The target is a carrier domain-containing protein.

Target sequence: MAVIDFARTSFPDDAAWHLQISGGLDSATMGSLLLLVNERNSATAGAFQKASKPGPVDRIVLSAVYADAARIMVEHALNQDDFTEDTDFPEGSLGATLLNLVEQLFPGQSITDIRLRRQQSPALFASDLQAAVKIFKV

Starting binder sequence: MKLSEFRSSISESNGKKYLMPFGFKDEDHGLAFFAEYDEETGKYVFHFFDQTIKELTEEEVEEALKR

The two are predicted to dock like this:
């Protein structure tokens, strides 16, 4: 995680955060995922500054970030052709992490069925993700 | 993952130490998204995707990483 000024980047100046995902599913997770927080967004930067002992408003902001991060990770996973329940991902890989997340958020569901639900009902799929991460139940 | 690899992933921003402990999993709360390291206490404050916040000692983290 890094707190930076988005006005000095190619990201939109008023975006509050960006989750960077790089590398293939066999790549190490530790080098594949980076949260960038816009220092110009005082609510978000302030919530992470207080993350060890967050107040009620900070918990709401953090909950929104975590829900969006989970959505971005799930969307990334479902967009990879080689992301299947039959793939043996290396320990500590991006693929293993994404599979664990998907299994946690959609227990007992096949990746094929999750892809179909996302394709057929994208608005409902977004609501499913909010429920699965228990958004704002802080 | 080894504790040494976990500790080497700690970065600093705005005078605070953070890590993104992707792949770290709690038996009850699942995957972690974010953690803060408190140098004064030697403890980690983990934030999980299920909205749980859990404080762990280095010993507790090391034990969890051995699993």
């Amino acid at each position: 995680m890094a707190v930076i000024d988005f006005a000095r980047t190619s990201f939109p100046d008023d975006a509050a955060w960006h989750l960077q995902i790089s590398g293939g599913l066999d790549s190490a997770t530790m080098g594949s995922l980076l949260l960038l927080v816009n220092e110009r967004n005082s609510a978000t930067a302030g919530a992470f500054q207080k993350a060890s002992k967050p107040g009620p408003v900070d918990r709401i902001v953090l909950s929104a970030v975590y829900a969006d991060a989970a959505r971005i990770m799930v969307e990334h996973a479902l967009n990879q052709d080689d992301f299947t329940e039959d793939t043996d991902f290396p320990e500590g890989s991006l693929g293993a992490t994404l599979l664990n997340l998907v299994e946690q958020l959609f227990p007992g569901q096949s990746i094929t069925d999750i892809r179909l639900r996302r394709q057929q009902s994208p608005a409902l799929f977004a609501s499913d993700l909010q429920a699965a991460v228990k958004i704002f139940k802080v | 993952m080894k504790l040494s690899e976990f500790r080497s992933s700690i970065s600093e921003s705005n005078g605070k130490k953070y890590l993104m402990p992707f792949g770290f999993k709690d038996e009850d709360h699942g995957l972690a998204f974010f953690a803060e390291y408190d140098e004064e206490t030697g403890k980690y404050v983990f934030h999980f995707f299920d909205q749980t916040i859990k404080e762990l000692t280095e010993e507790e983290v090391e034990e969890a990483l051995k699993r």

All the structures and outcomes described here are computed predictions about the binding interface, and none is a measurement.

The binder's Gln51 hydrogen-bonds to target Ser63 and the backbone of Val133, and rests against Lys134. Could Q51N boost the binder's predicted affinity? Yes, it likely does. Asn51 keeps the bond to Ser63, bonds to the backbone of Lys134 in place of Val133, and touches target Val138. The shorter amide probably fits this polar spot more neatly. This variant becomes the parent sequence, the best design so far, on which changes are made until one improves on it.

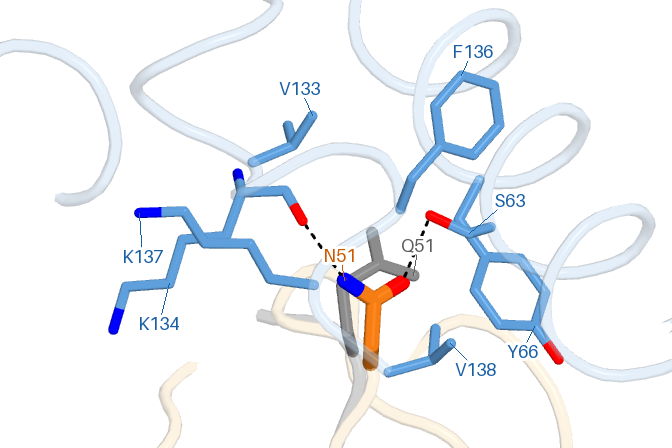
Q51N near target Ser63, Val133, Lys134 and Val138, with the old side chain gray, the new one orange and target residues blue. Here and below, any dashes link polar atoms that lie close in one sampled model; only those that persist from model to model count as bonds in the text.

With Asn51 now bonded to target Ser63 and Lys134, how would you characterise the impact of N51G on the bound state? The modelled bound state is destabilised. Glycine makes no lasting contact with the target, which suggests that the amide's hydrogen bonds are worth having. Asn51 stays.

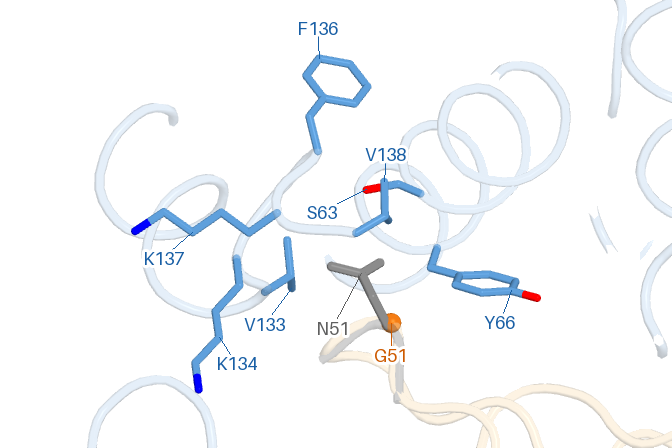
N51G beside target Ser63, Lys134 and Val138.

Binder Lys25, in a loop, only grazes target Asn100, while Phe34, on the third strand, lies against target Met1, Phe48 and Ala51. Would swapping the parent sequence for K25I/F34D improve our hit? No, the prediction is a large setback. The variant cannot be placed reliably on the target, so its contacts are unknown. Burying a carboxylate in a nonpolar patch is a plausible cause, though the two changes are not separated.

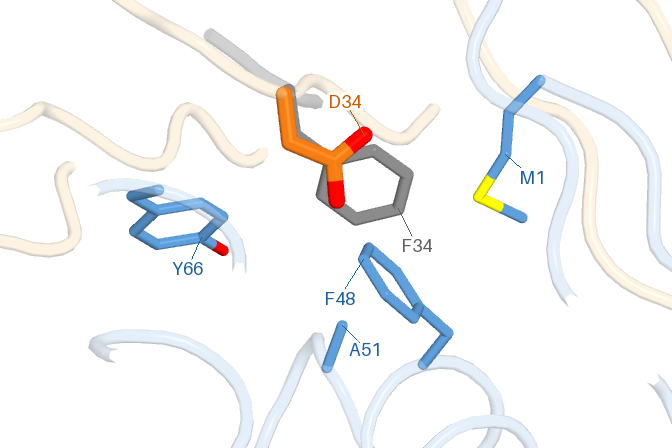
F34D, with the variant laid onto the parent's pose, near target Met1, Phe48 and Ala51.

The binder's loop residue Phe22 sits against target Thr29, Leu33 and Met73, and its His29 brushes target Gln104. Does F22Y/H29Y weaken or strengthen the grip? It weakens the predicted grip. Tyr22 keeps Thr29 and Leu33 but trades Met73 for target Met30, while Tyr29 remains peripheral. The added hydroxyl at position 22 may be unwelcome among greasy neighbours, although either change could be responsible.

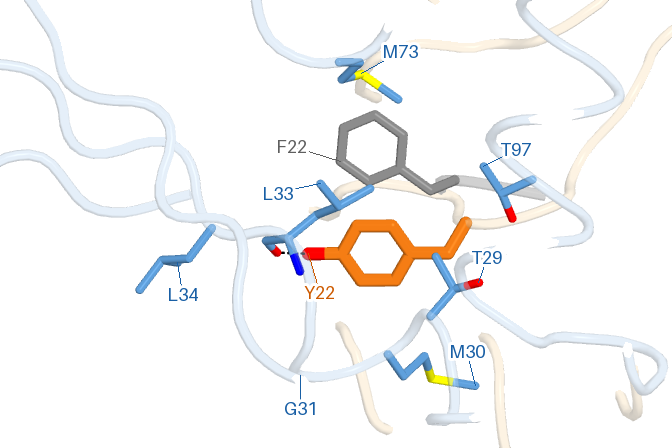
F22Y among target Thr29, Met30, Leu33 and Met73.

Binder Ser13 hydrogen-bonds to the backbone of target Val3, and binder Phe49 nestles among target Tyr66, Ala69, Ala70, Met73 and Leu101. What does S13A/F49Y do to the strength of the complex? It is predicted to weaken it. Ala13 lacks the hydroxyl for that bond, and Tyr49 loses touch with Ala69 and Met73. Removing a hydroxyl from a polar site and adding one to a nonpolar site could each carry a cost.

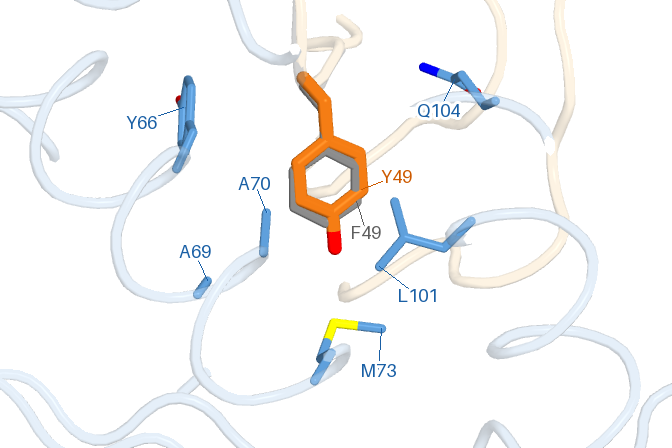
F49Y among target Tyr66, Ala69, Ala70, Met73 and Leu101.

On the binder's third strand, Glu36 hydrogen-bonds to the backbone of target Ser52. Would E36Y bind any differently from the parent sequence? Yes, more weakly in the model. Tyr36 leans on Ser52 without bonding to it, and binder Lys16 loses its bond to the backbone of target Gln49. These losses seem to outweigh a new bond from binder Asn51 to target Val133.

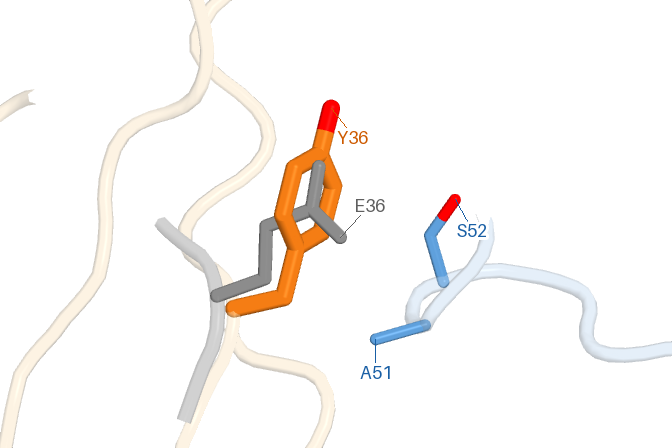
E36Y next to target Ala51 and Ser52.

Asn14, in a binder loop, makes only glancing contact with target Val3 and Gln49. Could N14T raise the affinity? No, it is expected to reduce binding. Thr14 settles against Gln49, but binder Ser11 and Ser13 lose their bonds to the backbone of target Met1 and Val3, even as binder Ser9 gains one to Met1. The branched side chain may reshape the loop and disturb the strand before it.

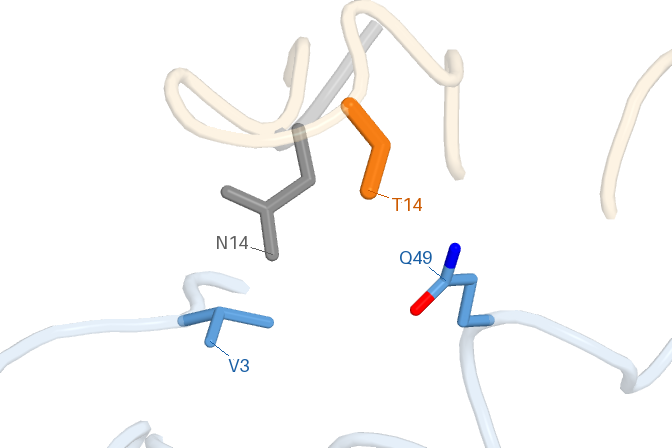
N14T near target Val3 and Gln49.

Tyr18, on the binder's second strand, touches target Met1 and hydrogen-bonds to the backbone of Phe48. How would you describe the effect of Y18V on the bound state? Its computed stability is about the same. Val18 still touches Met1 but gives up the bond, so the tyrosine hydroxyl appears dispensable here. With no gain, the parent sequence keeps Tyr18.

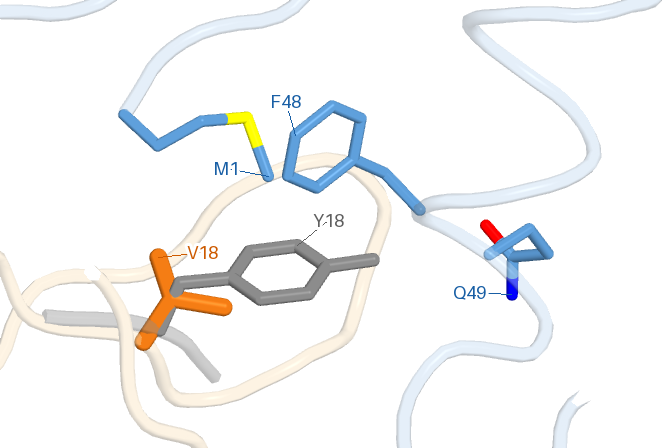
Y18V beside target Met1, Phe48 and Gln49.

Binder Ser9, on the first helix, scarcely reaches target Met30, and Asn14 still just skims target Val3 and Gln49. Would S9Y/N14K make a better hit than the parent sequence? Yes, it is a predicted improvement. Tyr9 lies against Met30, while Lys14 rests on Val3 and forms a salt bridge with target Glu39. Both longer side chains seem to turn near misses into useful contacts, so neither earns sole credit. Both are carried forward.

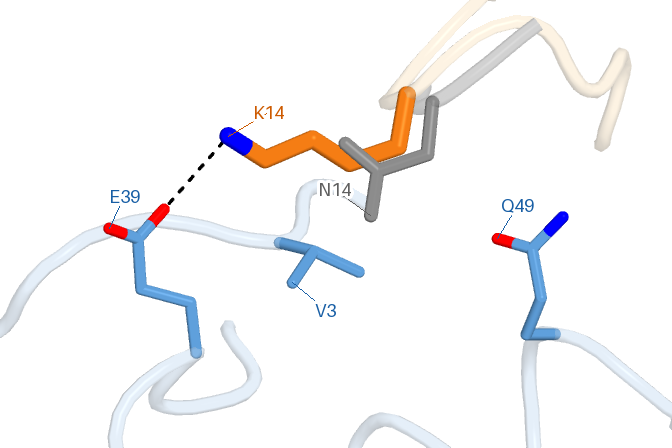
N14K with target Val3, Glu39 and Gln49.

Val45, on the binder's fourth strand, sits against target Ser52. Does V45T loosen or tighten the hold on the target? Neither, the modelled hold is essentially unchanged. Thr45 makes the same contact, probably because the two side chains are so alike in shape. Binder Tyr9 and Ser11 gain bonds to the target backbone without evident benefit, and Val45 stays.

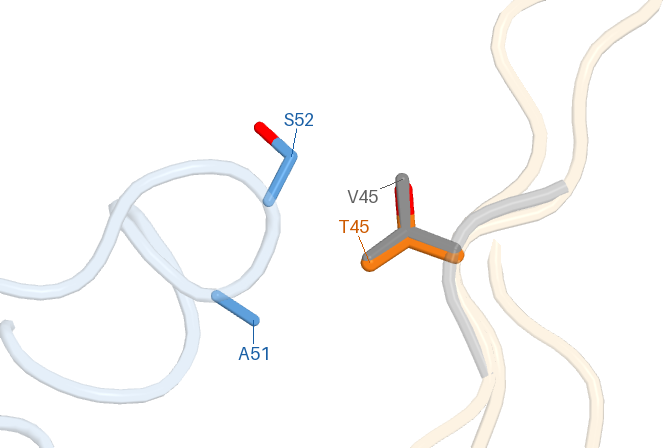
V45T beside target Ala51 and Ser52.

Leu19, on the binder's second strand, hardly meets target Met30. What does L19Y do to the complex? It weakens the predicted complex. Tyr19 finds no stable partner on the target, and other binder residues actually gain contacts, so the contacts do not explain this result.

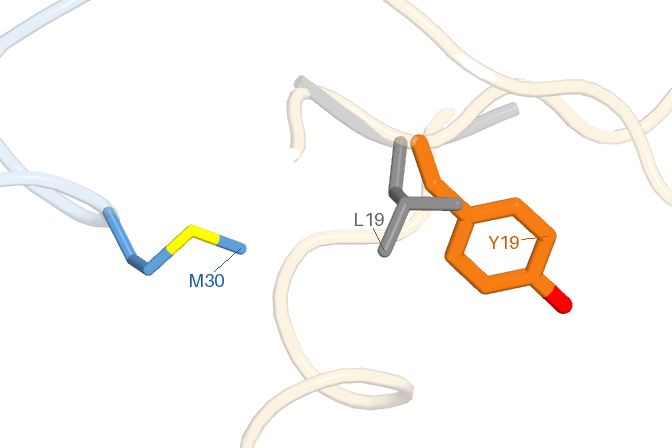
L19Y near target Met30.

The binder's loop residue Gly23 lightly touches target Thr29 and Thr97, and its Ile53, on the fifth strand, rests on target Pro54. Would G23L/I53E change how the binder binds? Yes, it is predicted to bind more strongly. Leu23 meets target Met30, and Glu53 forms a salt bridge with target Arg59. Added nonpolar contact, the charge pair or both apparently outweigh the hydrogen bonds that binder His47 loses with target Ala51 and Tyr66. Both changes join the parent sequence.

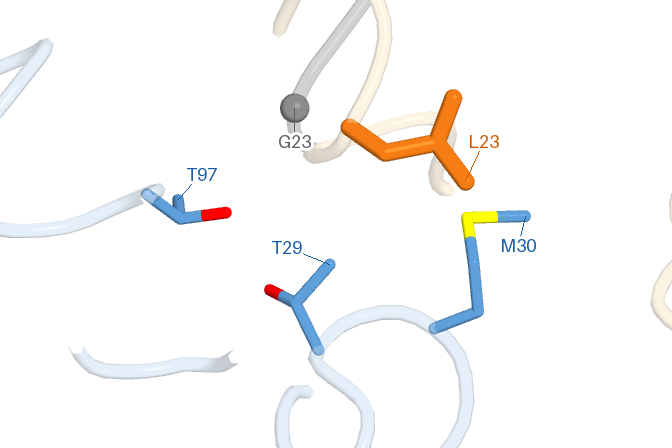
G23L among target Thr29, Met30 and Thr97.

Binder Gly30, in a loop, just brushes target Gln104, and His47, on the binder's fourth strand, now simply leans on target Ala51. Could G30H/H47Y boost affinity? No, computed binding falls sharply. His30 contacts Gln104, and Tyr47 keeps Ala51 while bonding to the backbone of target Ser52. However, binder Lys16 loses its bond to target Phe48, and binder Phe34 and Glu36 part from target Leu62 and Ala51, respectively. Extra bulk at either site may displace its neighbours.

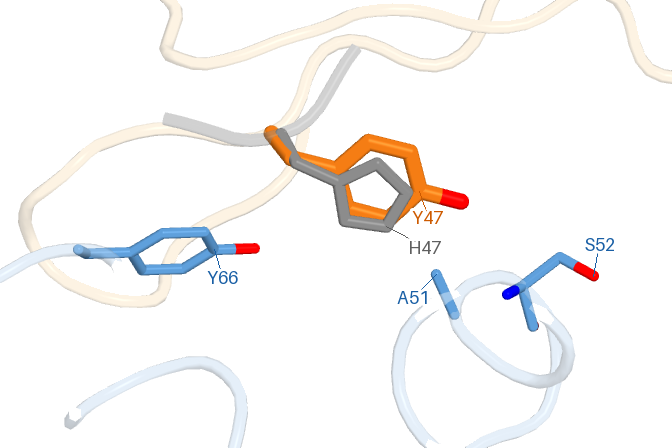
H47Y beside target Ala51, Ser52 and Tyr66.

Binder Ser11 hydrogen-bonds to the backbone of target Met1, while binder Phe22 now contacts target Leu33, Met73 and Thr97. How does S11T/F22R affect the bound state? It is predicted to destabilise it. Thr11 preserves the bond. Arg22 lies along target Thr29 and Met30 and hydrogen-bonds with Thr29 and Thr97, but leaves Leu33 and Met73. Vacating that nonpolar patch is the likelier cause, though the changes come together.

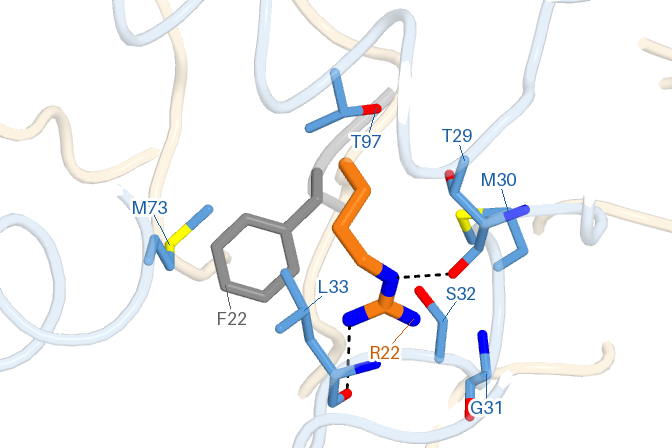
F22R among target Thr29, Met30, Leu33, Met73 and Thr97.

Take the same Phe22, against target Leu33, Met73 and Thr97. Would trading the parent sequence for F22I improve the hit? No, the model shows a major setback. Ile22 has no persistent contact with the target, and binder Ser11 and Ser13 lose their bonds to its backbone. Being hydrophobic is apparently not enough: across the three replacements, this site seems to prefer both the reach and the nonpolar tip of a phenyl ring.

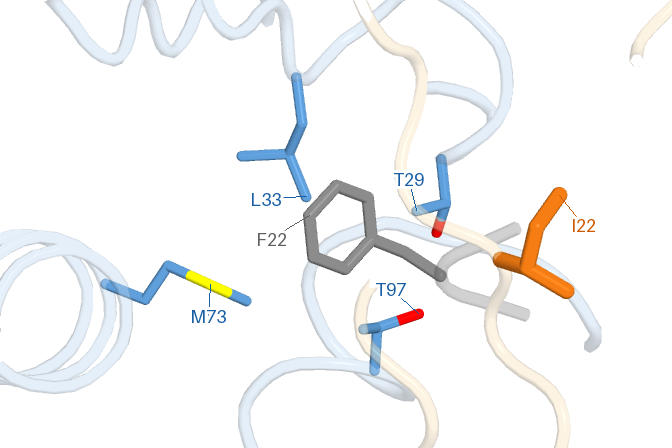
F22I near target Leu33, Met73 and Thr97.

Phe33, on the binder's third strand, presses against target Leu35, Val65, Tyr66 and Ala69. Does F33L weaken or strengthen the grip? It strengthens the computed grip. The binder's new Leu33 retains only Tyr66 and Ala69, but binder Met20 gains contact with target Leu33, and binder His29 and Asn51 gain hydrogen bonds to target Gln104 and Val133, respectively. A smaller side chain may let the surrounding interface settle closer. F33L enters the parent sequence.

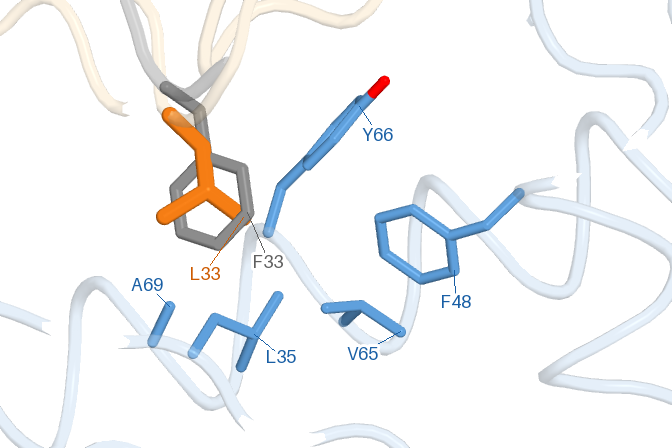
F33L among target Leu35, Val65, Tyr66 and Ala69.

The binder's Leu23 rests on target Met30. What does L23W do to the strength of the complex? It greatly weakens it in the prediction. Trp23 still touches Met30, but binder Tyr9, Ser13 and Lys14 lose their packing against target Gly31, Ala2 and Val3, respectively. This position accepts leucine, but the much larger indole perhaps levers part of the binder away.

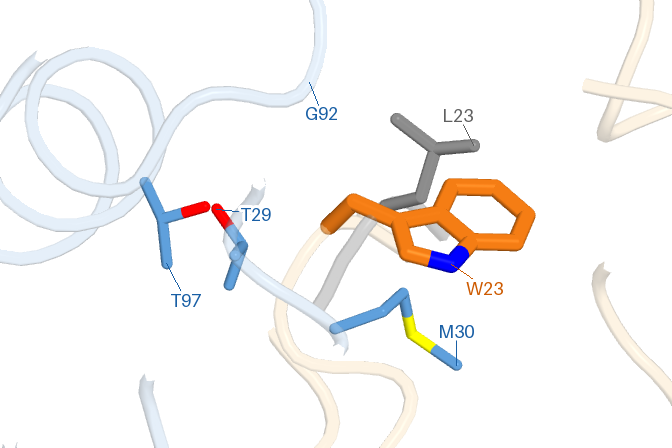
L23W near target Thr29, Met30, Gly92 and Thr97.

Binder Lys16 hydrogen-bonds to the backbone of target Phe48 and Gln49, and binder Met20 reaches from a loop to target Met1, Leu33, Leu34 and Leu35. Would K16Y/M20I bind any differently from the parent sequence? Yes, it is expected to bind far more weakly. The binder shifts on the target, with Tyr16 now against Leu34 and Ile20 against target Met30. Losing lysine's hydrogen bonds, methionine's flexible reach or both may unseat the original arrangement. Neither change is kept.

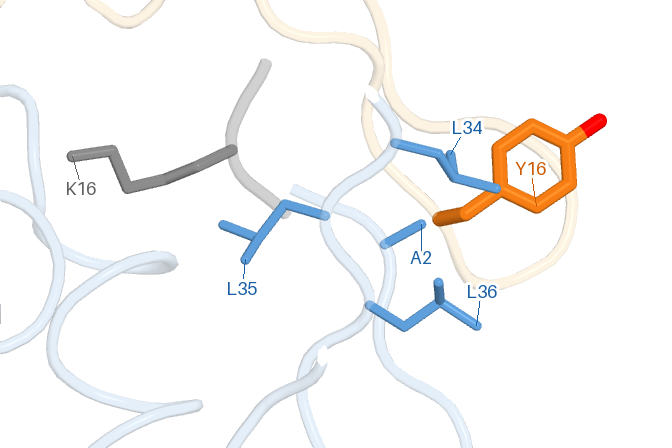
K16Y, with the parent binder laid onto the variant's pose, near target Ala2, Leu34, Leu35 and Leu36.

The best design overall carries S9Y/N14K/G23L/F33L/Q51N/I53E. It is predicted to bind far better than the starting binder, and its interface is modelled with confidence.

Final binder sequence: MKLSEFRSYISESKGKKYLMPFLFKDEDHGLALFAEYDEETGKYVFHFFDNTEKELTEEEVEEALKR

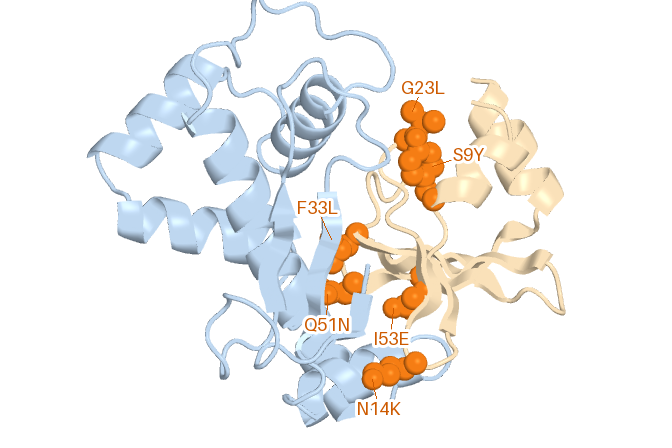
The whole final complex, with the target pale blue, the binder pale orange and side chains that differ from the start as orange spheres.

So what does this target want from a binder? The predictions favor a nonpolar centre with carefully sized side chains. Binder Phe22 covers target Leu33 and Met73, and binder Leu33, preferred over phenylalanine, meets target Tyr66 and Ala69. The binder's Met20, Phe34 and Phe49 complete this centre and look worth keeping, although each is altered only alongside another change.

Around the centre, the predictions favor well-matched polar groups: a short amide at binder position 51 for target Ser63 and the nearby backbone, and binder Ser13, Lys16 and Glu36 for further bonds to the target backbone. They also favor binder Lys14 and Glu53 opposite target Glu39 and Arg59, and binder Tyr9 and Leu23 against target Met30, with the caution that these gains come in pairs. Binder positions 18 and 45 tolerate valine and threonine, respectively.

The predictions argue against isoleucine at binder position 22, tryptophan at 23, glycine at 51, threonine at 14 and tyrosine at 19 or 36. Less directly, they discourage putting charges or hydroxyls into the nonpolar centre, and adding bulk that wins a local contact at the expense of those around it.